# Designing a minibinder for Deinococcus acylphosphatase

The target is acylphosphatase from Deinococcus: MKRLSCLVGGNFNGYPQFLKRYALDLKLCGYIETLQDGRLEVVAEGHEKDLERFLHWIKRGNPASQPRILDTQWSESTGLQGYHIH

The starting binder is: DEEEDEEEVEELFEKVLEEIRKRDRKGRLKRALRKFRRGFREVKRNKKARRLMRARGYTIKSVLEEGEDNIYWAVEAFAFFAKQAQ

Co-folded model of the target and the binder:
Amino acid sequence: MKRLSCLVGGNFNGYPQFLKRYALDLKLCGYIETLQDGRLEVVAEGHEKDLERFLHWIKRGNPASQPRILDTQWSESTGLQGYHIH
Amino acid sequence: DEEEDEEEVEELFEKVLEEIRKRDRKGRLKRALRKFRRGFREVKRNKKARRLMRARGYTIKSVLEEGEDNIYWAVEAFAFFAKQAQ
Repeated sequence: MKRLSCLVGGNFNGYPQFLKRYALDLKLCGYIETLQDGRLEVVAEGHEKDLERFLHWIKRGNPASQPRILDTQWSESTGLQGYHIH
Repeated sequence: DEEEDEEEVEELFEKVLEEIRKRDRKGRLKRALRKFRRGFREVKRNKKARRLMRARGYTIKSVLEEGEDNIYWAVEAFAFFAKQAQ
């Protein structure tokens, strides 16, 4: 079990909801938080294969959004539960 | 790049649909699958929609292939370009 953390900038329209839906489908845990400057912190925990699939969609985004990943970090899982949009 | 062959994309669509249904044993994706078929038909019939898709680097085939992994993205992609073509 690993932890994926991304700092994401760009333009968003329905992006957190798009990602949460996919994360739940993969049974990932984590959260998406809007930072004070409008960038997003996207965090997920689960199996490495599923996290790599999730990372692909963080980069791609839904059609109405233009995300840009600014930073990606991998670490050990911390035991997050559920998937939440803060 | 030439227009995609209609019979070929129809065959690919049904193959992708079948693969998604195999994974959806609890029937949780029925509404998404219905929207997926509707969006596929809409863009297949609309040359302007397909032209707009191509301008963004999408083909029907590429959306179908990515949609096997993330049906929500594929549904949104077809709907987005169909709406832009209105």

All structures and effects on binding described here come from computation, not experiment.

## Around the target's aromatic residues

What happens when the binder takes the substitutions D69L and W73V? Its D69 hydrogen-bonds to target Y22 and W57 and forms a salt bridge with R53, while its W73 lies against target F18, W57, R60 and P63 and hydrogen-bonds to the G61 backbone. Predicted affinity decreases sharply from the starting design, and no reliable complex emerges. Losing either the polar anchor or the large ring could be responsible.

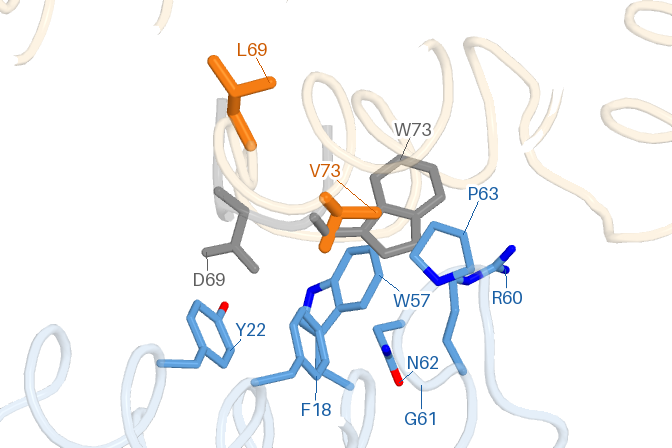
W73V and D69L near target F18, Y22, W57 and R60, with old side chains gray, new ones orange and target residues blue. The close-ups each come from a single predicted structure, whose polar contacts are dashed; the text counts only contacts that most of the models share.

How do R56F and Y72H fare? Binder R56 grazes target P63, and binder Y72 rests on target R21 and D25. This mutant is far inferior by the score. Its placement is uncertain, so contacts cannot show which substitution is at fault.

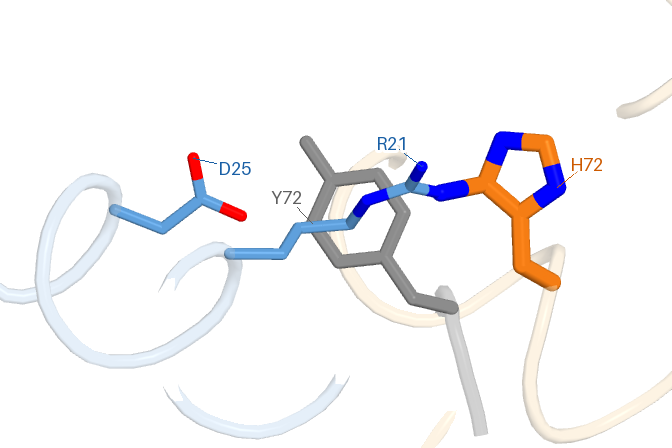
Y72H beside target R21 and D25.

What about Y58L with N70H? Both are in binder loops, where Y58 brushes target R60 and N70 sits against target Y22 and W57. Predicted affinity decreases. The new histidine hydrogen-bonds to both target rings, but binder D69 loses its bonds to them and its salt bridge, which suggests a poor trade.

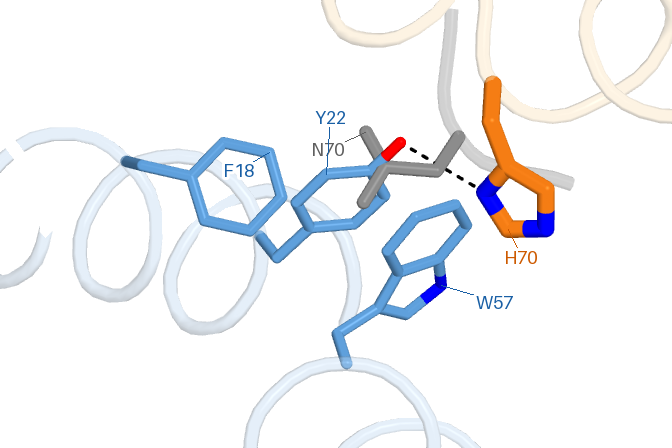
N70H with target F18, Y22 and W57.

What do Y72Q and E76G do to binder helix 5? Y72 covers target R21 and D25, while E76 hydrogen-bonds to target N62 and leans on P63. The mutant is much inferior by the score and cannot be placed with confidence. Both substitutions remove contact surface, and glycine may also loosen the helix.

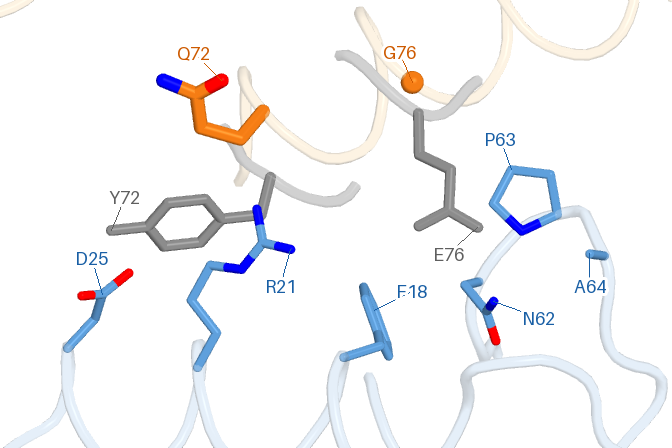
E76G and Y72Q near target R21, D25, N62 and P63.

## Binder helices 4 and 5

How does the binder respond to Y58F and E66P? Y58 only skims target R60, whereas E66, in helix 4, forms a salt bridge with it, hydrogen-bonds to target H56 and touches W57. Predicted affinity decreases. Proline keeps only a faint contact with R60, and binder D69 loses its hydrogen bonds, perhaps because proline also distorts their shared helix.

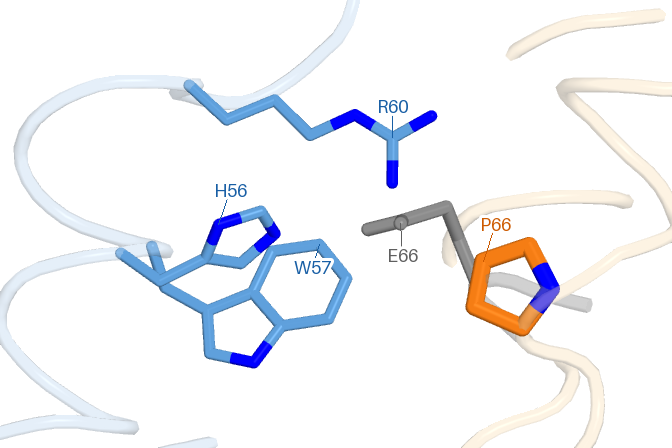
E66P facing target H56, W57 and R60.

What follows from D69I and A77F? Binder D69 ties together target Y22, R53 and W57, and the small binder A77 just reaches target P63. Predicted affinity decreases steeply, with no dependable binding arrangement. Isoleucine cannot make the aspartate's polar bonds, and phenylalanine may be too bulky at 77.

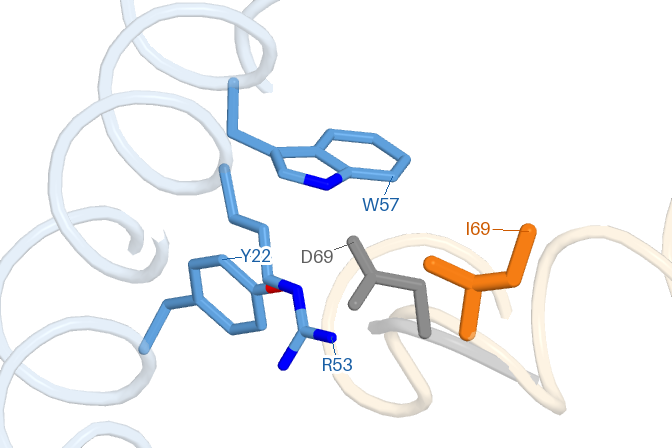
D69I among target Y22, R53 and W57.

And if the pair is E66F and A77E? Binder E66 engages target H56, W57 and R60, while A77 lies at the edge of target P63. By the score, the result is far inferior, and the model settles on no convincing complex. Plausible costs are the missing salt bridge and a charge placed beside a nonpolar proline.

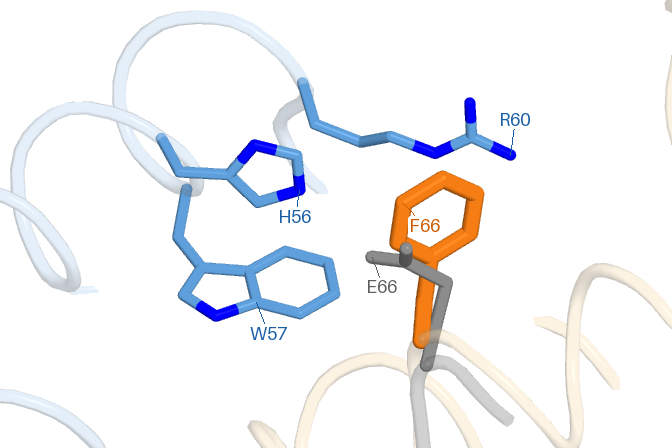
E66F next to target H56, W57 and R60.

How does A77E fare alongside E76D instead? These binder neighbors both meet target P63, and E76 also hydrogen-bonds to target N62. Predicted affinity decreases greatly, leaving the binder's position unresolved. Aspartate may be too short, though A77E, common to this mutant and the previous one, is also suspect.

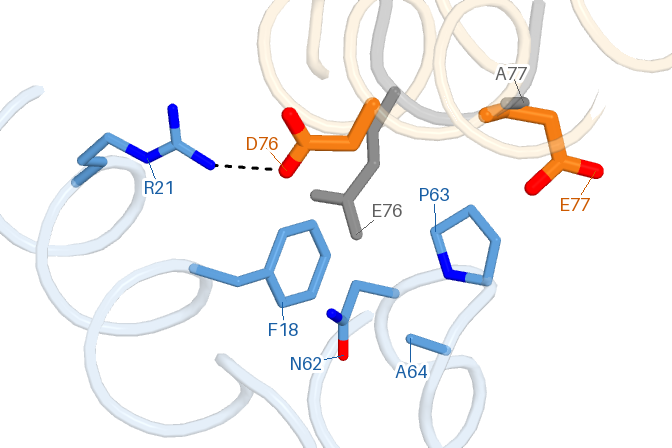
E76D and A77E near target N62, P63 and A64.

## The face formed by target F18, Y22 and D25

What is the effect of N70K with Y72D? Binder N70 contacts target Y22 and W57, and binder Y72 contacts target R21 and D25. Predicted affinity is essentially unchanged, so the starting design remains the current lead. Lysine keeps the contacts at 70, but the new aspartate makes no lasting ones, and binder D69 loses its hydrogen bonds. Fresh packing by binder R56, Y58 and A77, on target Q66, R60 and P63 respectively, may compensate.

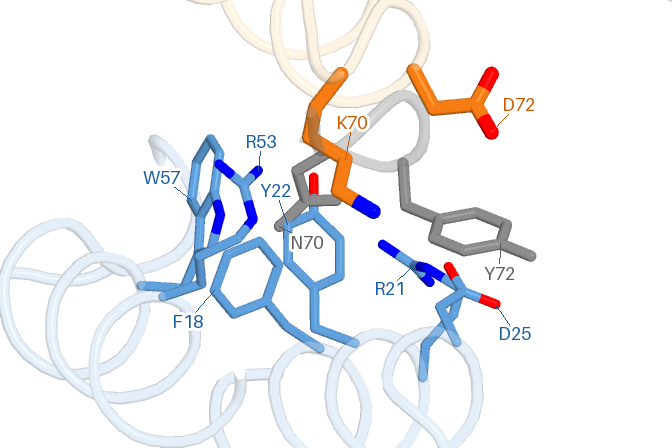
N70K and Y72D with target R21, Y22, D25 and W57.

Where do L33R and W73F take the design? L33, in binder helix 2, has no stable target contact, while W73 fits among target F18, W57, R60 and P63 and bonds to the G61 backbone. This mutant is far superior by the score and becomes the current lead, carrying both substitutions forward. Phenylalanine gives up the hydrogen bond but keeps all four packing partners. Binder D69 and Y72 gain packing on target Y22 and F18, and binder R23 forms a salt bridge with target D25. The smaller ring may let the surfaces settle together, although an indirect effect of L33R, still out of contact, cannot be excluded.

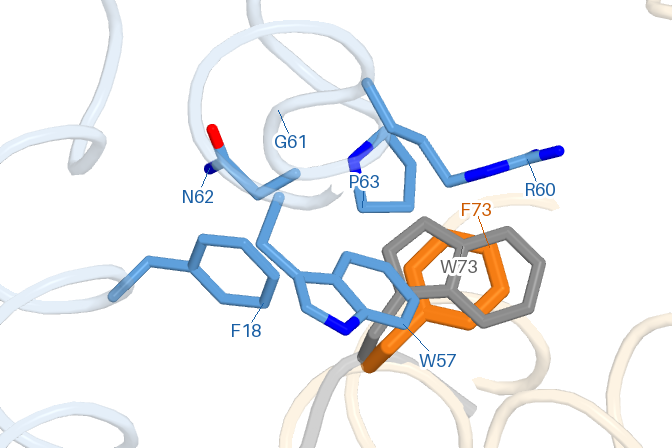
W73F among target F18, W57, R60 and P63.

What comes of adding R56W and Y72E? In the current lead, binder R56 hydrogen-bonds to the target P63 backbone, and Y72 lies on target F18, R21 and D25, hydrogen-bonding to the last. Predicted affinity decreases sharply, and no trustworthy complex forms. Since an acid at 72 was tolerated earlier alongside N70K, suspicion also falls on the bulky ring at 56.

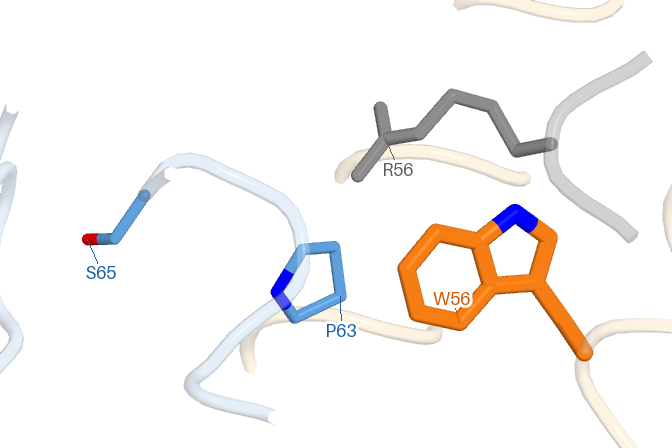
R56W near target P63 and S65, with the mutant laid onto the earlier design's pose.

How do D69E and A77L compare with the current lead? Binder D69 bonds to target Y22, R53 and W57, and A77 lightly touches target P63. They leave the design much inferior by the score. Glutamate keeps the bonds to Y22 and R53 but loses W57, and binder E66 lets go of target H56. Leucine does pack on P63, so the extra length at either position may disturb the fit.

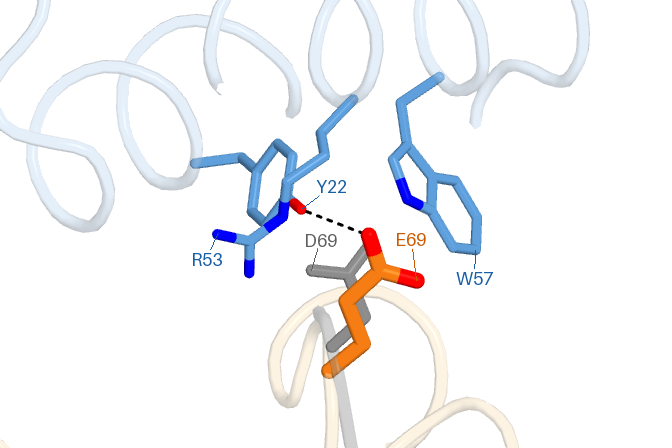
D69E with target Y22, R53 and W57.

What changes with I71T and E76V? In this lead, binder I71 has only a glancing contact with target D25, as does E76 with target F18, N62 and P63. Predicted affinity decreases. Threonine loses touch with the target, while valine packs on F18 and binder F81 reaches P63. However, binder Y72 separates from D25, possibly because two β-branched residues unsettle helix 5.

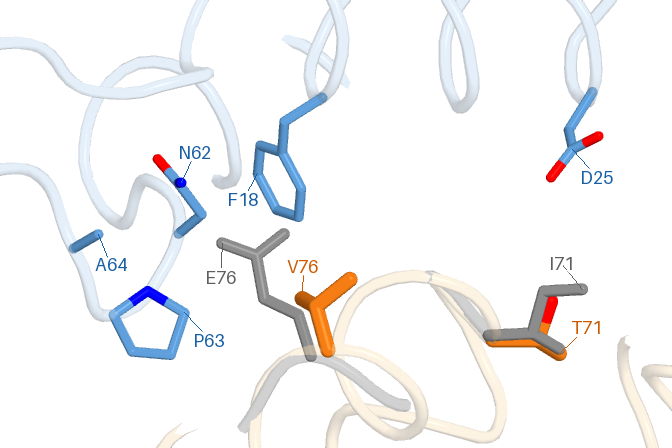
E76V and I71T near target F18, D25, N62 and P63.

What if E66V accompanies Y72F? Binder E66 makes polar bonds to target H56 and R60, and Y72 makes one to target D25. The mutant is inferior by the score. Valine packs on target W57 and R60, and phenylalanine adds Y22 to the tyrosine's partners, but all those polar bonds disappear. The added packing apparently cannot replace them.

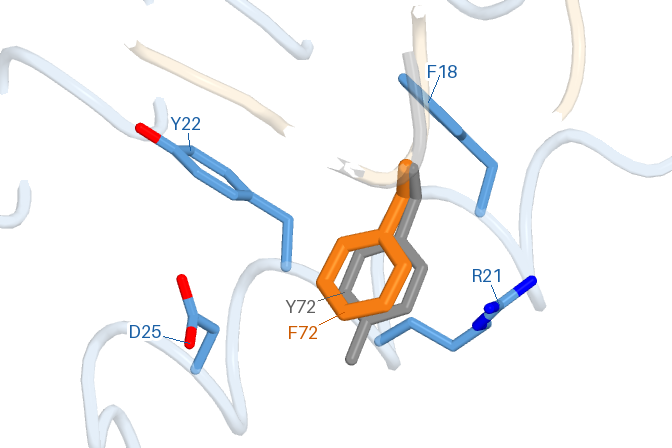
Y72F against target F18, R21, Y22 and D25.

## The rim of the interface and target R60

What results from N70V and F80Y? Binder N70 nestles against target F18, Y22 and W57, and F80 covers target P63 and A64. There is a large decrease in predicted affinity, and the docking becomes unreliable. Valine's branching may not suit the loop, or the tyrosine hydroxyl may sit badly on a nonpolar patch.

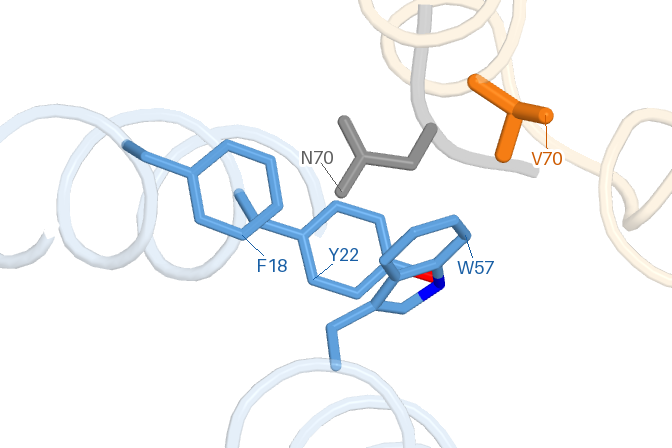
N70V beside target F18, Y22 and W57.

How does the interface take R23N and D69M? R23, in binder helix 1, pairs with target D25, and D69 links target Y22, R53 and W57. By the score, this mutant is far inferior. Asparagine hardly reaches D25, and methionine merely rests on W57. Two salt bridges and the aspartate's hydrogen bonds are gone, which probably explains the drop.

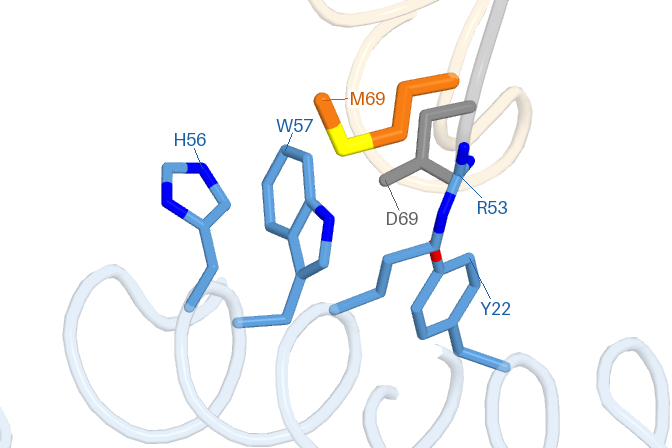
D69M near target Y22, R53 and W57.

What happens when Y58L is paired with F36L? Binder Y58 now hydrogen-bonds to target R60, while F36, in helix 2, makes no sustained target contact. Predicted affinity increases, and the mutant becomes the current lead with both substitutions. The contacts do not explain this: L36 stays off the target, L58 only grazes R60, and binder R23 loses its salt bridge. Because Y58L also appeared in an inferior mutant, its own contribution is unclear.

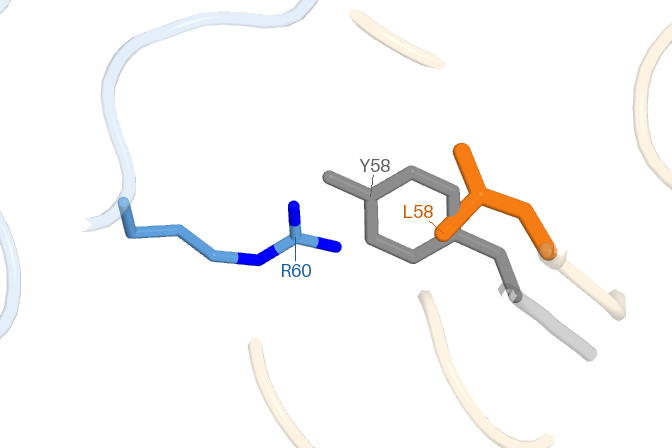
Y58L beside target R60.

What do lysines do in E66K and F80K? Binder E66 packs on target W57 and forms a salt bridge with R60, and F80 lies over target P63 and A64. Predicted affinity decreases markedly. K66 keeps the packing but brings a positive charge close to R60, and K80 scarcely touches its patch. Repulsion and lost nonpolar cover probably outweigh small packing gains by binder F73, E76 and A77.

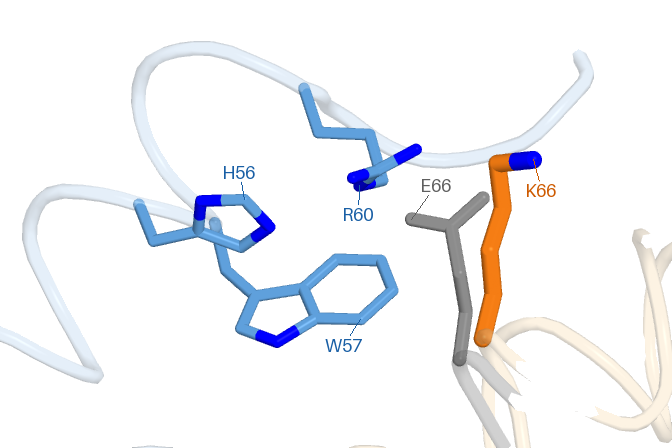
E66K facing target H56, W57 and R60.

## The whole interface

The best design carries L33R, F36L, Y58L and W73F. It is far superior to the start by the score, and its interface is predicted with confidence.

Its sequence is: DEEEDEEEVEELFEKVLEEIRKRDRKGRLKRARRKLRRGFREVKRNKKARRLMRARGLTIKSVLEEGEDNIYFAVEAFAFFAKQAQ

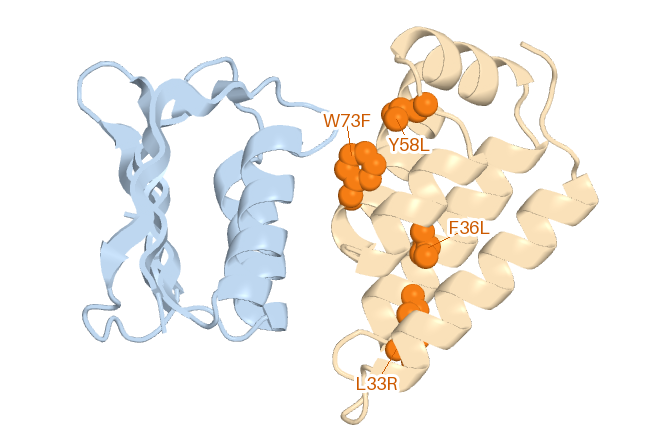
The final complex, with the target pale blue, the binder pale orange and side chains that differ from the start as orange spheres.

Since substitutions came in pairs, the preferences at individual positions are inferences. The predictions favor a binder with phenylalanine at 73, set among target F18, W57, R60 and P63, and another at 80 over target P63 and A64. They also favor two acids: a short aspartate at 69 for target Y22, R53 and W57, and a glutamate at 66 for target R60. Every mutant that replaces either acid is inferior by the score.

Around that core, the modelled binder uses N70 against the target's aromatic rings, Y72 to cover target F18, R21 and Y22 and bond to D25, E76 to reach target R21 and N62, and R56 to bond to the target P63 backbone. Positions 70 and 72 have some latitude, since N70K and Y72D are tolerated together.

The predictions argue against anything larger than alanine at binder position 77, aromatic rings at 56, a positive charge at 66, and trading the polar bonds at 66 and 69 for nonpolar packing.